Designing a minibinder against a tetratricopeptide repeat protein

The target is a tetratricopeptide repeat protein from Flavobacteriaceae.

Target sequence: MKTKLTILFFALSSTLMVAQKKLADKFFENYAYIKATELYQEAVKKGDSSEHVLTRLGDCYYNNSKSKEAALWYGKAVNKYKNVNPEYLFKYIQTLRSLGNYEEADKWLAKF

Starting binder sequence: NKLKKLRRLYEKFFKIEEKLRRKISELYEEEQEVEEEELRNPGGGRRNRKRRRRLRRERKRLQKKLAKIMRKQRRVLRRYLKLKKKAEA

In silico complex, binder last:
């Protein structure tokens, strides 16, 4: 009884996380960055730390001219994933430079 | 040197990208404002729908330009990565 309830709870939670991410992607694809941000943030609160969600949050904030927040989320992605898409590593570097954080940007540029 | 030139070229496209993304975001915010006004004042719905379509059309036009700039950036990034790998080998 308890084992079946635990499996069901885990399955329901996983389905909700996938649905949340899919909805966020739909808003992102329609350039609704404020709404996409809200939904991706909800996914993070529910435990989603995937490269996709982290880089999408960076993109959402960047596309809304919030460079400080964009750097935070791009930074989380490049620190967590060794094989992050090089495009996002370079986006992180350029975002750091736009904020005047040249020392940190140079450290990451050396990793390219 | 070549690596420095490629980095500067990427920074140039990055600046253009930032301007385009900022304008796109502004247009999206204006679209949301028109939608909220339409909900508050339903009698102006036809005029507000025309306004929203104009804003969306301009936003999509800028997004096409953005896609073009990002393709150029991606090309420059690839060349940078190839040359950097060669120089470190």
């Amino acid at each position: 009884m308890k084992t079946k309830l635990t499996i069901l709870f885990f399955a329901l939670s996983s389905t909700l996380m996938v649905a949340q991410k899919k909805l966020a992607d739909k808003f992102f694809e329609n350039y609704a960055y404020i709404k996409a941000t809200e939904l991706y943030q909800e996914a993070v609160k529910k435990g989603d730390s995937s490269e996709h969600v982290l880089t999408r949050l960076g993109d959402c904030y960047y596309n809304n001219s919030k460079s400080k927040e964009a750097a935070l989320w791009y930074g989380k992605a490049v620190n967590k994933y060794k094989n992050v898409n090089p495009e996002y590593l370079f986006k992180y570097i350029q975002t750091l430079r736009s904020l005047g954080n040249y020392e940190e940007a140079d450290k990451w540029l050396a990793k390219f | 040197n070549k690596l420095k030139k490629l980095r500067r070229l990427y920074e140039k496209f990055f600046k253009i990208e930032e301007k385009l993304r900022r304008k796109i975001s502004e247009l999206y915010e204006e679209e949301q404002e028109v939608e909220e006004e339409e909900l508050r004042n339903p009698g102006g719905g036809r005029r507000n729908r025309k306004r929203r379509r104009r804003l969306r059309r301009e936003r999509k036009r800028l997004q096409k330009k953005l896609a073009k700039i990002m393709r150029k950036q991606r090309r420059v990034l690839r060349r940078y990565l190839k040359l950097k790998k060669k120089a470190e080998a």

All structures and binding effects described here are model predictions, not experimental findings.

Is binding impaired by S25Q with L77W? Yes, it is predicted to be severely impaired. In the starting binder, S25 on helix 1 grazes the target's N63 and N64, while L77 on helix 2 rests against the target's F90 and F112. The mutant cannot be placed on the target with confidence. Both new side chains are larger, so crowding is plausible at either site. The starting sequence remains the working design.

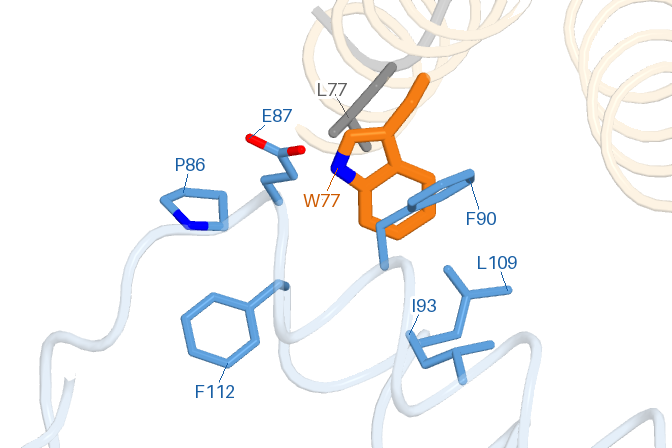
L77W is shown near target F90, I93, L109 and F112, with the old side chain gray, the new one orange and target residues blue. These views use one predicted model apiece and draw its polar contacts as dashes; the description keeps to bonds found in a majority of the models.

If we introduce Y28D, should we expect the binder to improve? Yes, improvement is expected. On helix 1, Y28 lies against target Y31 and A32. The aspartate instead touches target I34 and hydrogen-bonds to the backbone of Y33 and I34, which suggests that this spot suits a short carboxylate able to accept bonds from backbone NH groups. Binder F14, R22 and S25 also gain contacts with target S98, S65 and N64, respectively. Y28D joins the working design.

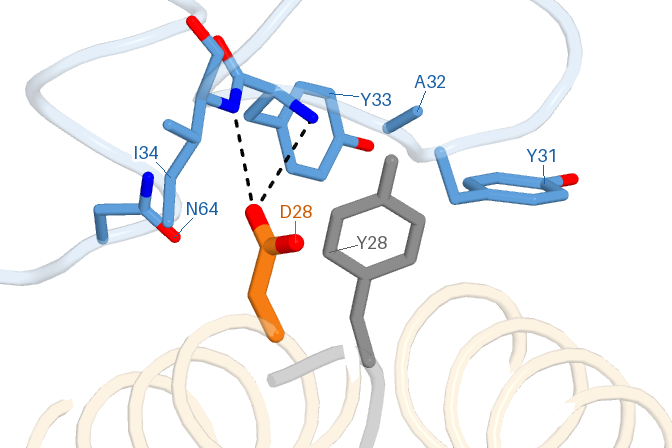
Y28D is shown with target Y31, A32, Y33, I34 and N64.

Would a mutant with K60V and Q63Y lose grip on the target? Yes, its predicted grip loosens sharply, and the pair is dropped. Both original helix 2 residues lean on target Y31, and binder Q63 also hydrogen-bonds to target N63. No reliable bound arrangement emerges for the mutant, so the contacts cannot tell us which substitution does the harm.

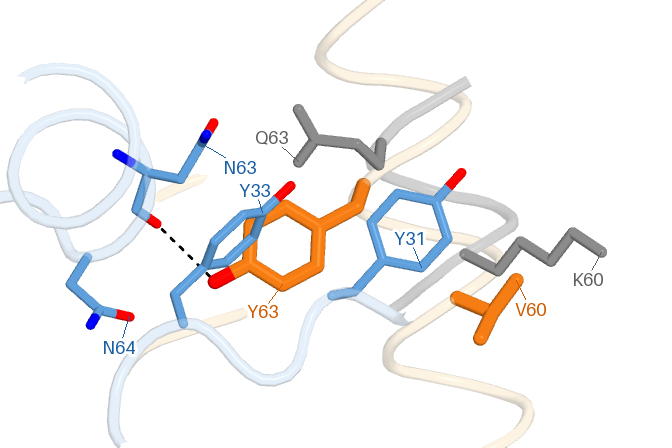
Q63Y and K60V are shown with target Y31, Y33, N63 and N64.

Does I24T impair binding? Not at all; predicted binding is enhanced. I24 on helix 1 only brushes target Y33 and N63, whereas threonine settles against the Y33 ring. The smaller, more polar side chain may fit more comfortably beside this tyrosine. I24T is carried forward.

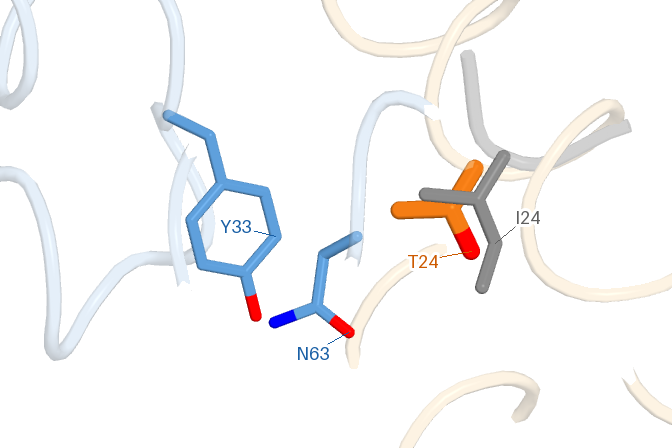
I24T is shown with target Y33 and N63.

Should we expect a better binder from Q63A with Q73H? Yes, a gain is expected. On helix 2, A63 keeps the contact with target Y31 but gives up glutamine's packing and hydrogen bond with target Y33. H73 still meets target F90, and lies against target Q94 where Q73 makes a hydrogen bond. Binder E17 also loses hydrogen bonds to target Y62 and Q94. A better fit may outweigh these polar losses, though neither substitution can be credited alone. Both enter the working design.

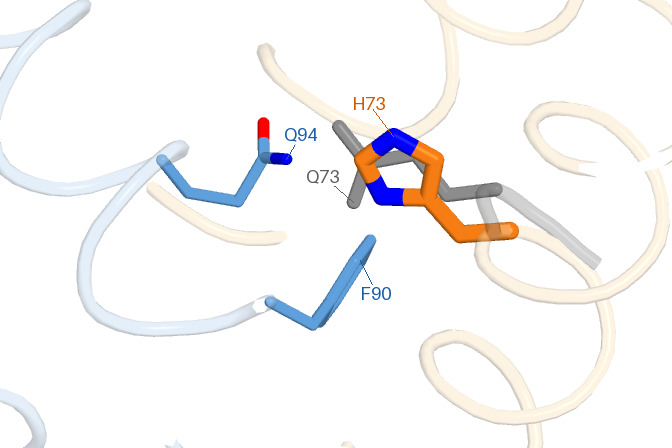
Q73H is shown with target F90 and Q94.

Would the E18R mutant lose grip? Yes, its modelled grip loosens. E18 on helix 1 hydrogen-bonds to target S98, while arginine merely skims target S65 and S98. Binder D28 also loses its contact with target A32. The serine hydroxyl probably pairs better with a carboxylate acceptor than with a long, positive side chain, and E18 stays.

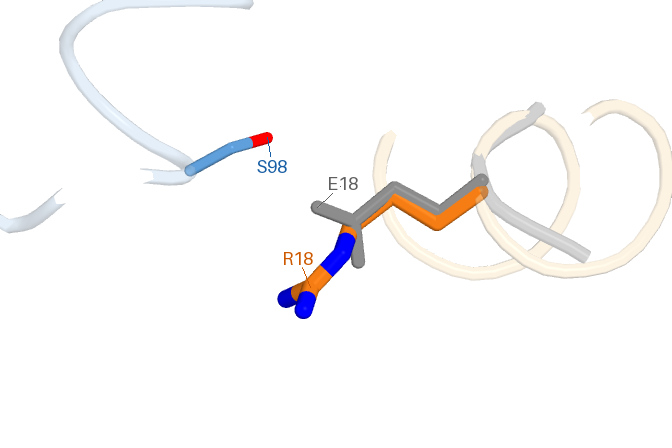
E18R is shown with target S98.

Is binding impaired by H73Y? Yes, the prediction is much worse. The tyrosine on helix 2 keeps touching target Q94 and adds a hydrogen bond to it, but loses histidine's contact with target F90. Binder E17 gains contacts with target Y62, and binder R74 a salt bridge to target E87. However, binder F14 leaves target R97 and S98, and binder E18 loses its bond to S98. The larger ring may shift how the helices sit, costing more than the new bonds repay. H73 is retained.

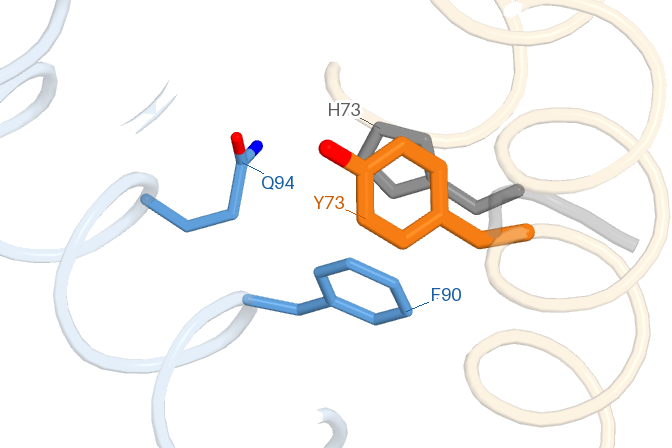
H73Y is shown with target F90 and Q94.

If we introduce R74A and R78K, should the binder improve? No, expect a decline. On helix 2, position 74 still touches target F90 and position 78 still touches target F112, while the distant binder D28 loses its contact with target A32. These contacts do not readily explain the result. The working design keeps both arginines.

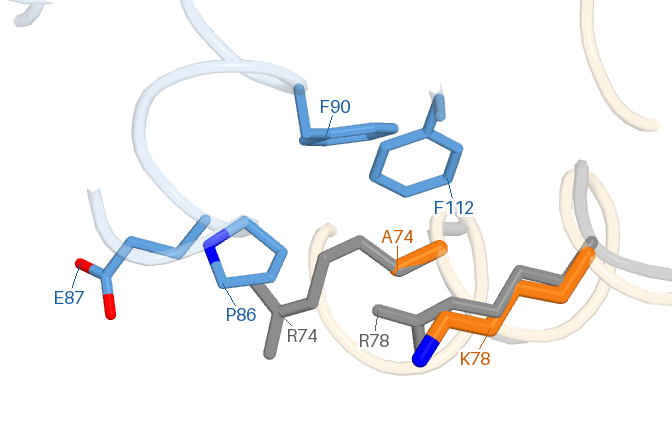
R74A and R78K are shown with target P86, E87, F90 and F112.

Would R59V with R74Y loosen the binder's hold? Yes, a far weaker hold is predicted, and neither substitution is kept. On helix 2, R59 lies along target Y31 and hydrogen-bonds to the backbone of N30 and Y31, while R74 meets target F90. A valine side chain cannot make those bonds, which may matter, but the mutant has no dependable placement and the tyrosine could also contribute.

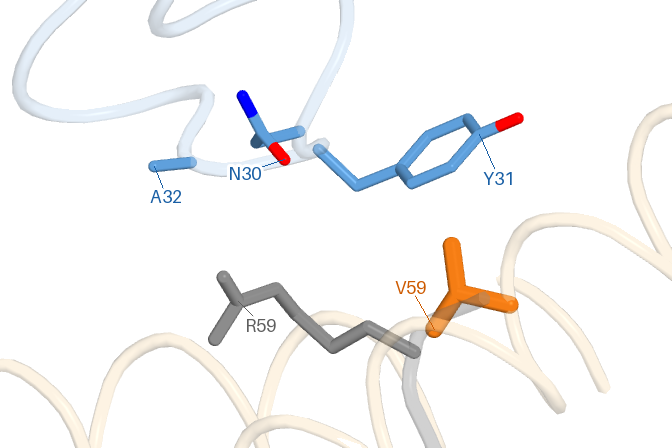
R59V is shown with target N30, Y31 and A32.

Does binding suffer from F14K with D28G? Yes, it is predicted to suffer greatly. On helix 1, F14 spreads across target Q94, R97 and S98, whereas lysine brings a positive charge close to the positive R97. Glycine makes no steady contact, giving up binder D28's packing and its hydrogen bonds to target N64 and the Y33 and I34 backbone. Despite gains at binder E17 and L81, the binder's R22, T24 and E35 also lose contacts. Either substitution could explain the decline, and both are discarded.

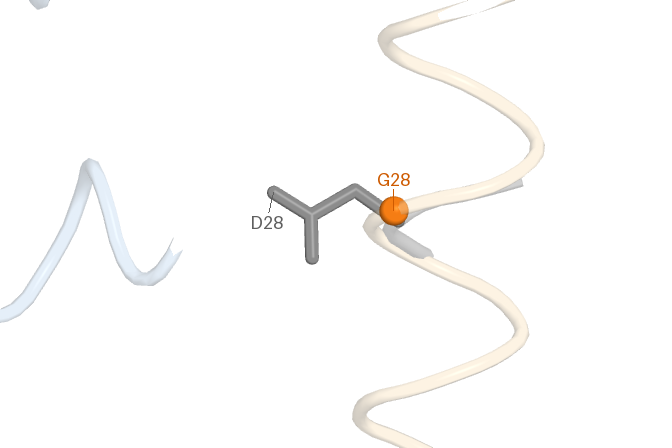
D28G is shown with the old binder laid onto the new pose and no target residue close enough to draw.

Should we expect R22D with R74N to improve the binder? No, expect a steep decline. On helix 1, D22 keeps its backbone hydrogen bond to target S65 and adds a side-chain bond. On helix 2, N74 leaves target F90 and only grazes target E87. Binder L81 gains a contact with target F112, but binder Y10 and F14 both lose target R97, and F14 loses S98 too. The lost packing seems to outweigh the gains, and the working design is unchanged.

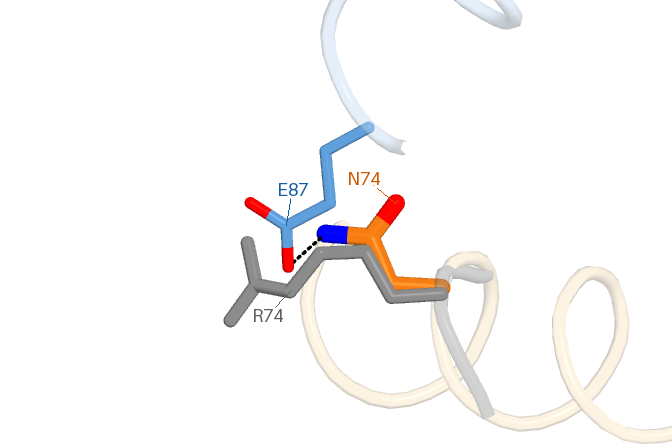
R74N is shown with target E87, with the old binder laid onto the new pose.

Would a mutant carrying R21K and S25A lose grip? Yes, its computed grip is much looser. On helix 1, R21 hydrogen-bonds to both the side chain and backbone of target Y62, and through its own backbone to target S65. Lysine still lies against target Y62 and N63 but makes none of these bonds. Binder A25 likewise touches target N64 without serine's bond to its backbone. Preserving charge and packing is apparently not enough, and the pair is set aside.

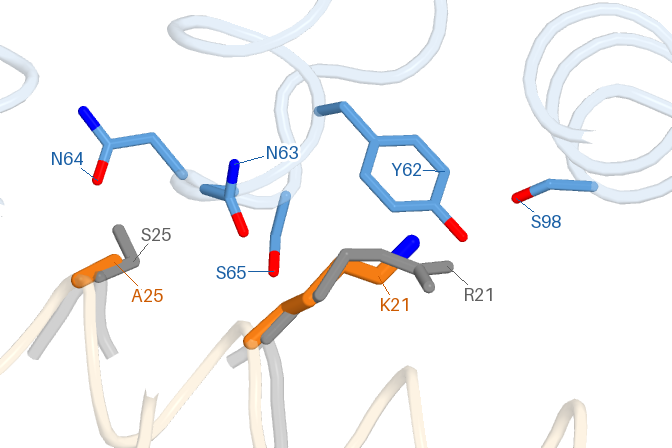
R21K and S25A are shown with target Y62, N63, N64, S65 and S98.

Is binding impaired by Y10Q with L66Y? Yes, heavily so in the prediction. Y10 on helix 1 rests on target R97, which glutamine scarcely reaches. On helix 2, L66 makes only glancing contact with target N63, and tyrosine does little more with target Y62 and N63. Binder F14 also loses target Q94 and R97, and binder E18 its bond to target S98. Removing the ring at position 10 may unsettle this patch, though L66Y could share the blame. Neither is kept.

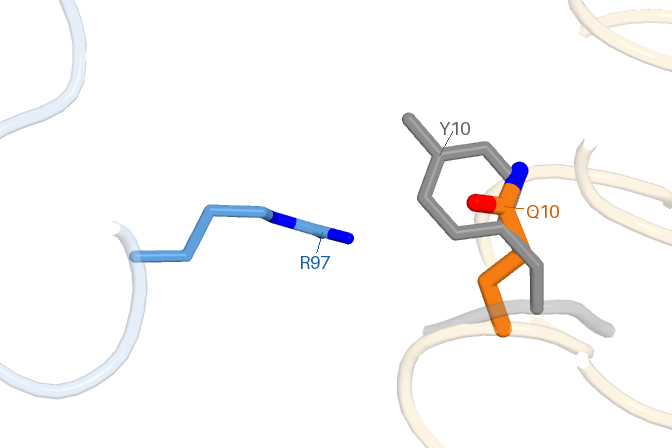
Y10Q is shown with target R97.

If we introduce E18Y, should we expect improvement? No, expect weaker binding. The tyrosine on helix 1 just brushes target S65, and glutamate's hydrogen bond to target S98 disappears. Arginine loses the same bond and also fares worse, which strengthens the inference that the bond is useful. E18 again stays.

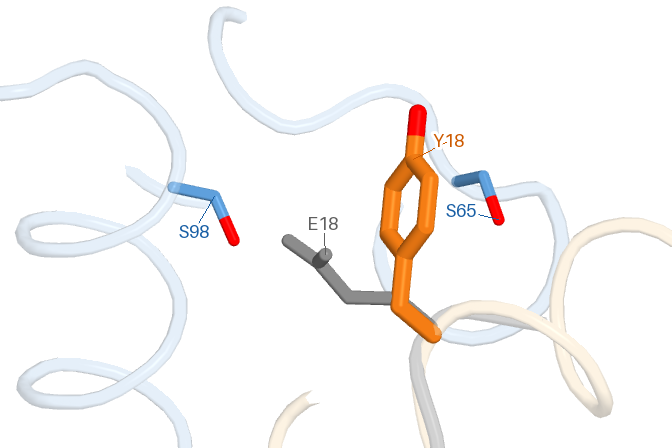
E18Y is shown with target S65 and S98.

Would the R21E mutant lose its hold on the target? Yes, the predicted hold weakens drastically, with no trustworthy bound structure. Glutamate reverses the charge at this helix 1 position and cannot donate hydrogen bonds to target Y62 as arginine can. Here the substitution acts alone, and together with the lysine mutant it suggests that arginine's reach and bonding geometry matter. R21 is retained.

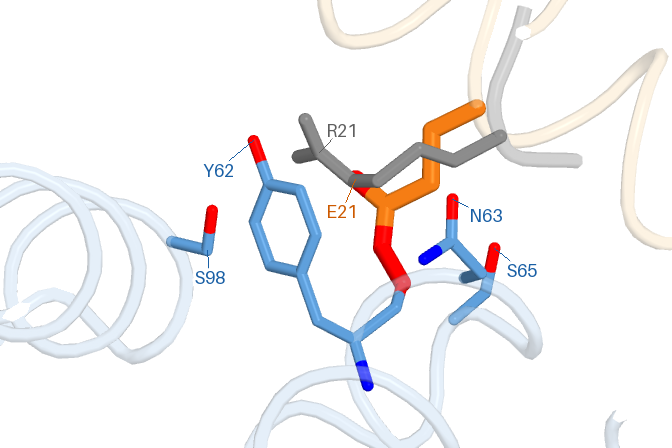
R21E is shown with target Y62, N63, S65 and S98.

Do R59I and L66M impair binding? Yes, a large loss is predicted, and the pair is dropped. On helix 2, L66 hardly meets target N63, whereas R59 bonds to the target backbone at N30 and Y31. The mutant's position on the target is uncertain. As with valine, a branched hydrophobic residue at 59 is the likelier culprit, but neither replacement is tested alone.

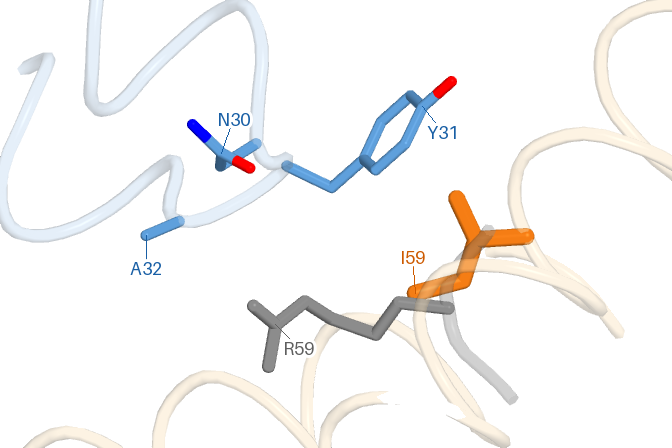
R59I is shown with target N30, Y31 and A32.

If we introduce S25G and L77F, should the binder improve? Yes, stronger binding is expected. On helix 2, F77 keeps leucine's contacts with target F90, L109 and F112 and also reaches I93. On helix 1, G25 gives up serine's backbone bond to target N64. Binder E29 gains a salt bridge to target K66 and binder R21 now rests against target S65, while hydrogen bonds from binder R21 and R22 to S65, and from binder R59 to target N30, disappear. Phenylalanine may fill the hydrophobic patch without tryptophan's bulk, or glycine may let the helix settle. Both substitutions are carried forward.

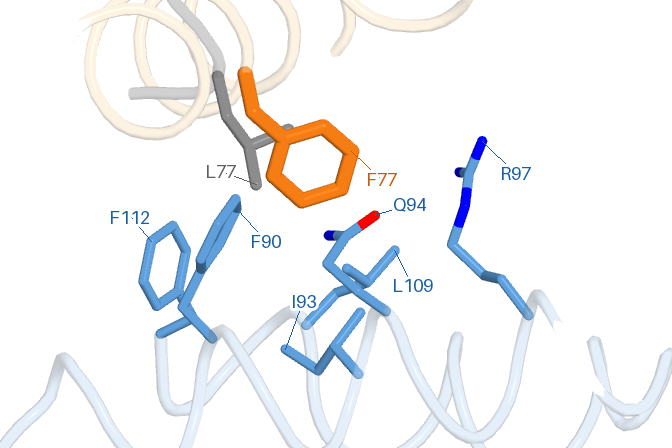
L77F is shown with target F90, I93, Q94, R97, L109 and F112.

The best design overall carries I24T, S25G, Y28D, Q63A, Q73H and L77F. It is predicted to bind far better than the starting binder, with a confidently modelled interface.

Final binder sequence: NKLKKLRRLYEKFFKIEEKLRRKTGELDEEEQEVEEEELRNPGGGRRNRKRRRRLRRERKRLAKKLAKIMRKHRRVFRRYLKLKKKAEA

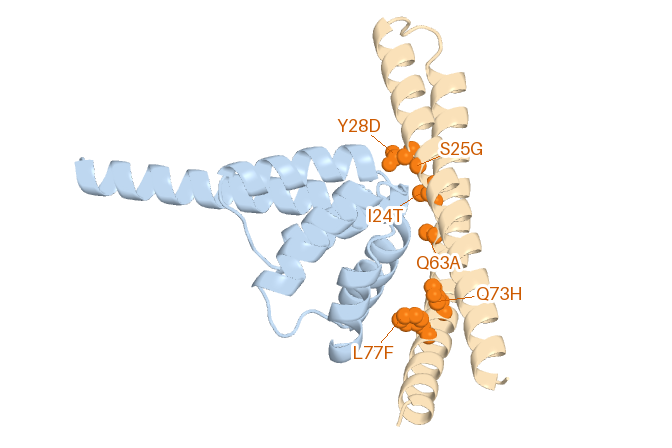
The whole final complex is shown with the target pale blue, the binder pale orange and the side chains that differ from the start as orange spheres.

On helix 1, the predictions favor specific hydrogen-bonding partners: arginine at 21 for target Y62, aspartate at 28 for the target backbone at Y33 and I34, and glutamate at 18 for target S98. They also favor threonine at 24 against target Y33. Single substitutions support each of these choices, while paired ones suggest keeping aromatic rings at binder positions 10 and 14 against target R97.

On helix 2, the predictions favor histidine over tyrosine at 73, beside target F90 and Q94. Less certainly, because the evidence comes from pairs, they favor arginine at 59 and alanine at 63 beside target Y31, arginine at 74 against target F90, and phenylalanine at 77 in the target's patch of F90, I93, L109 and F112.

They argue against reversing the binder's charge at 21 or putting arginine or tyrosine at 18 and, more tentatively, against lysine at 14, branched hydrophobic residues at 59 and tryptophan at 77. An added hydrogen bond appears to be a poor trade when the binder also loses packing against the target's F90, R97 and S98.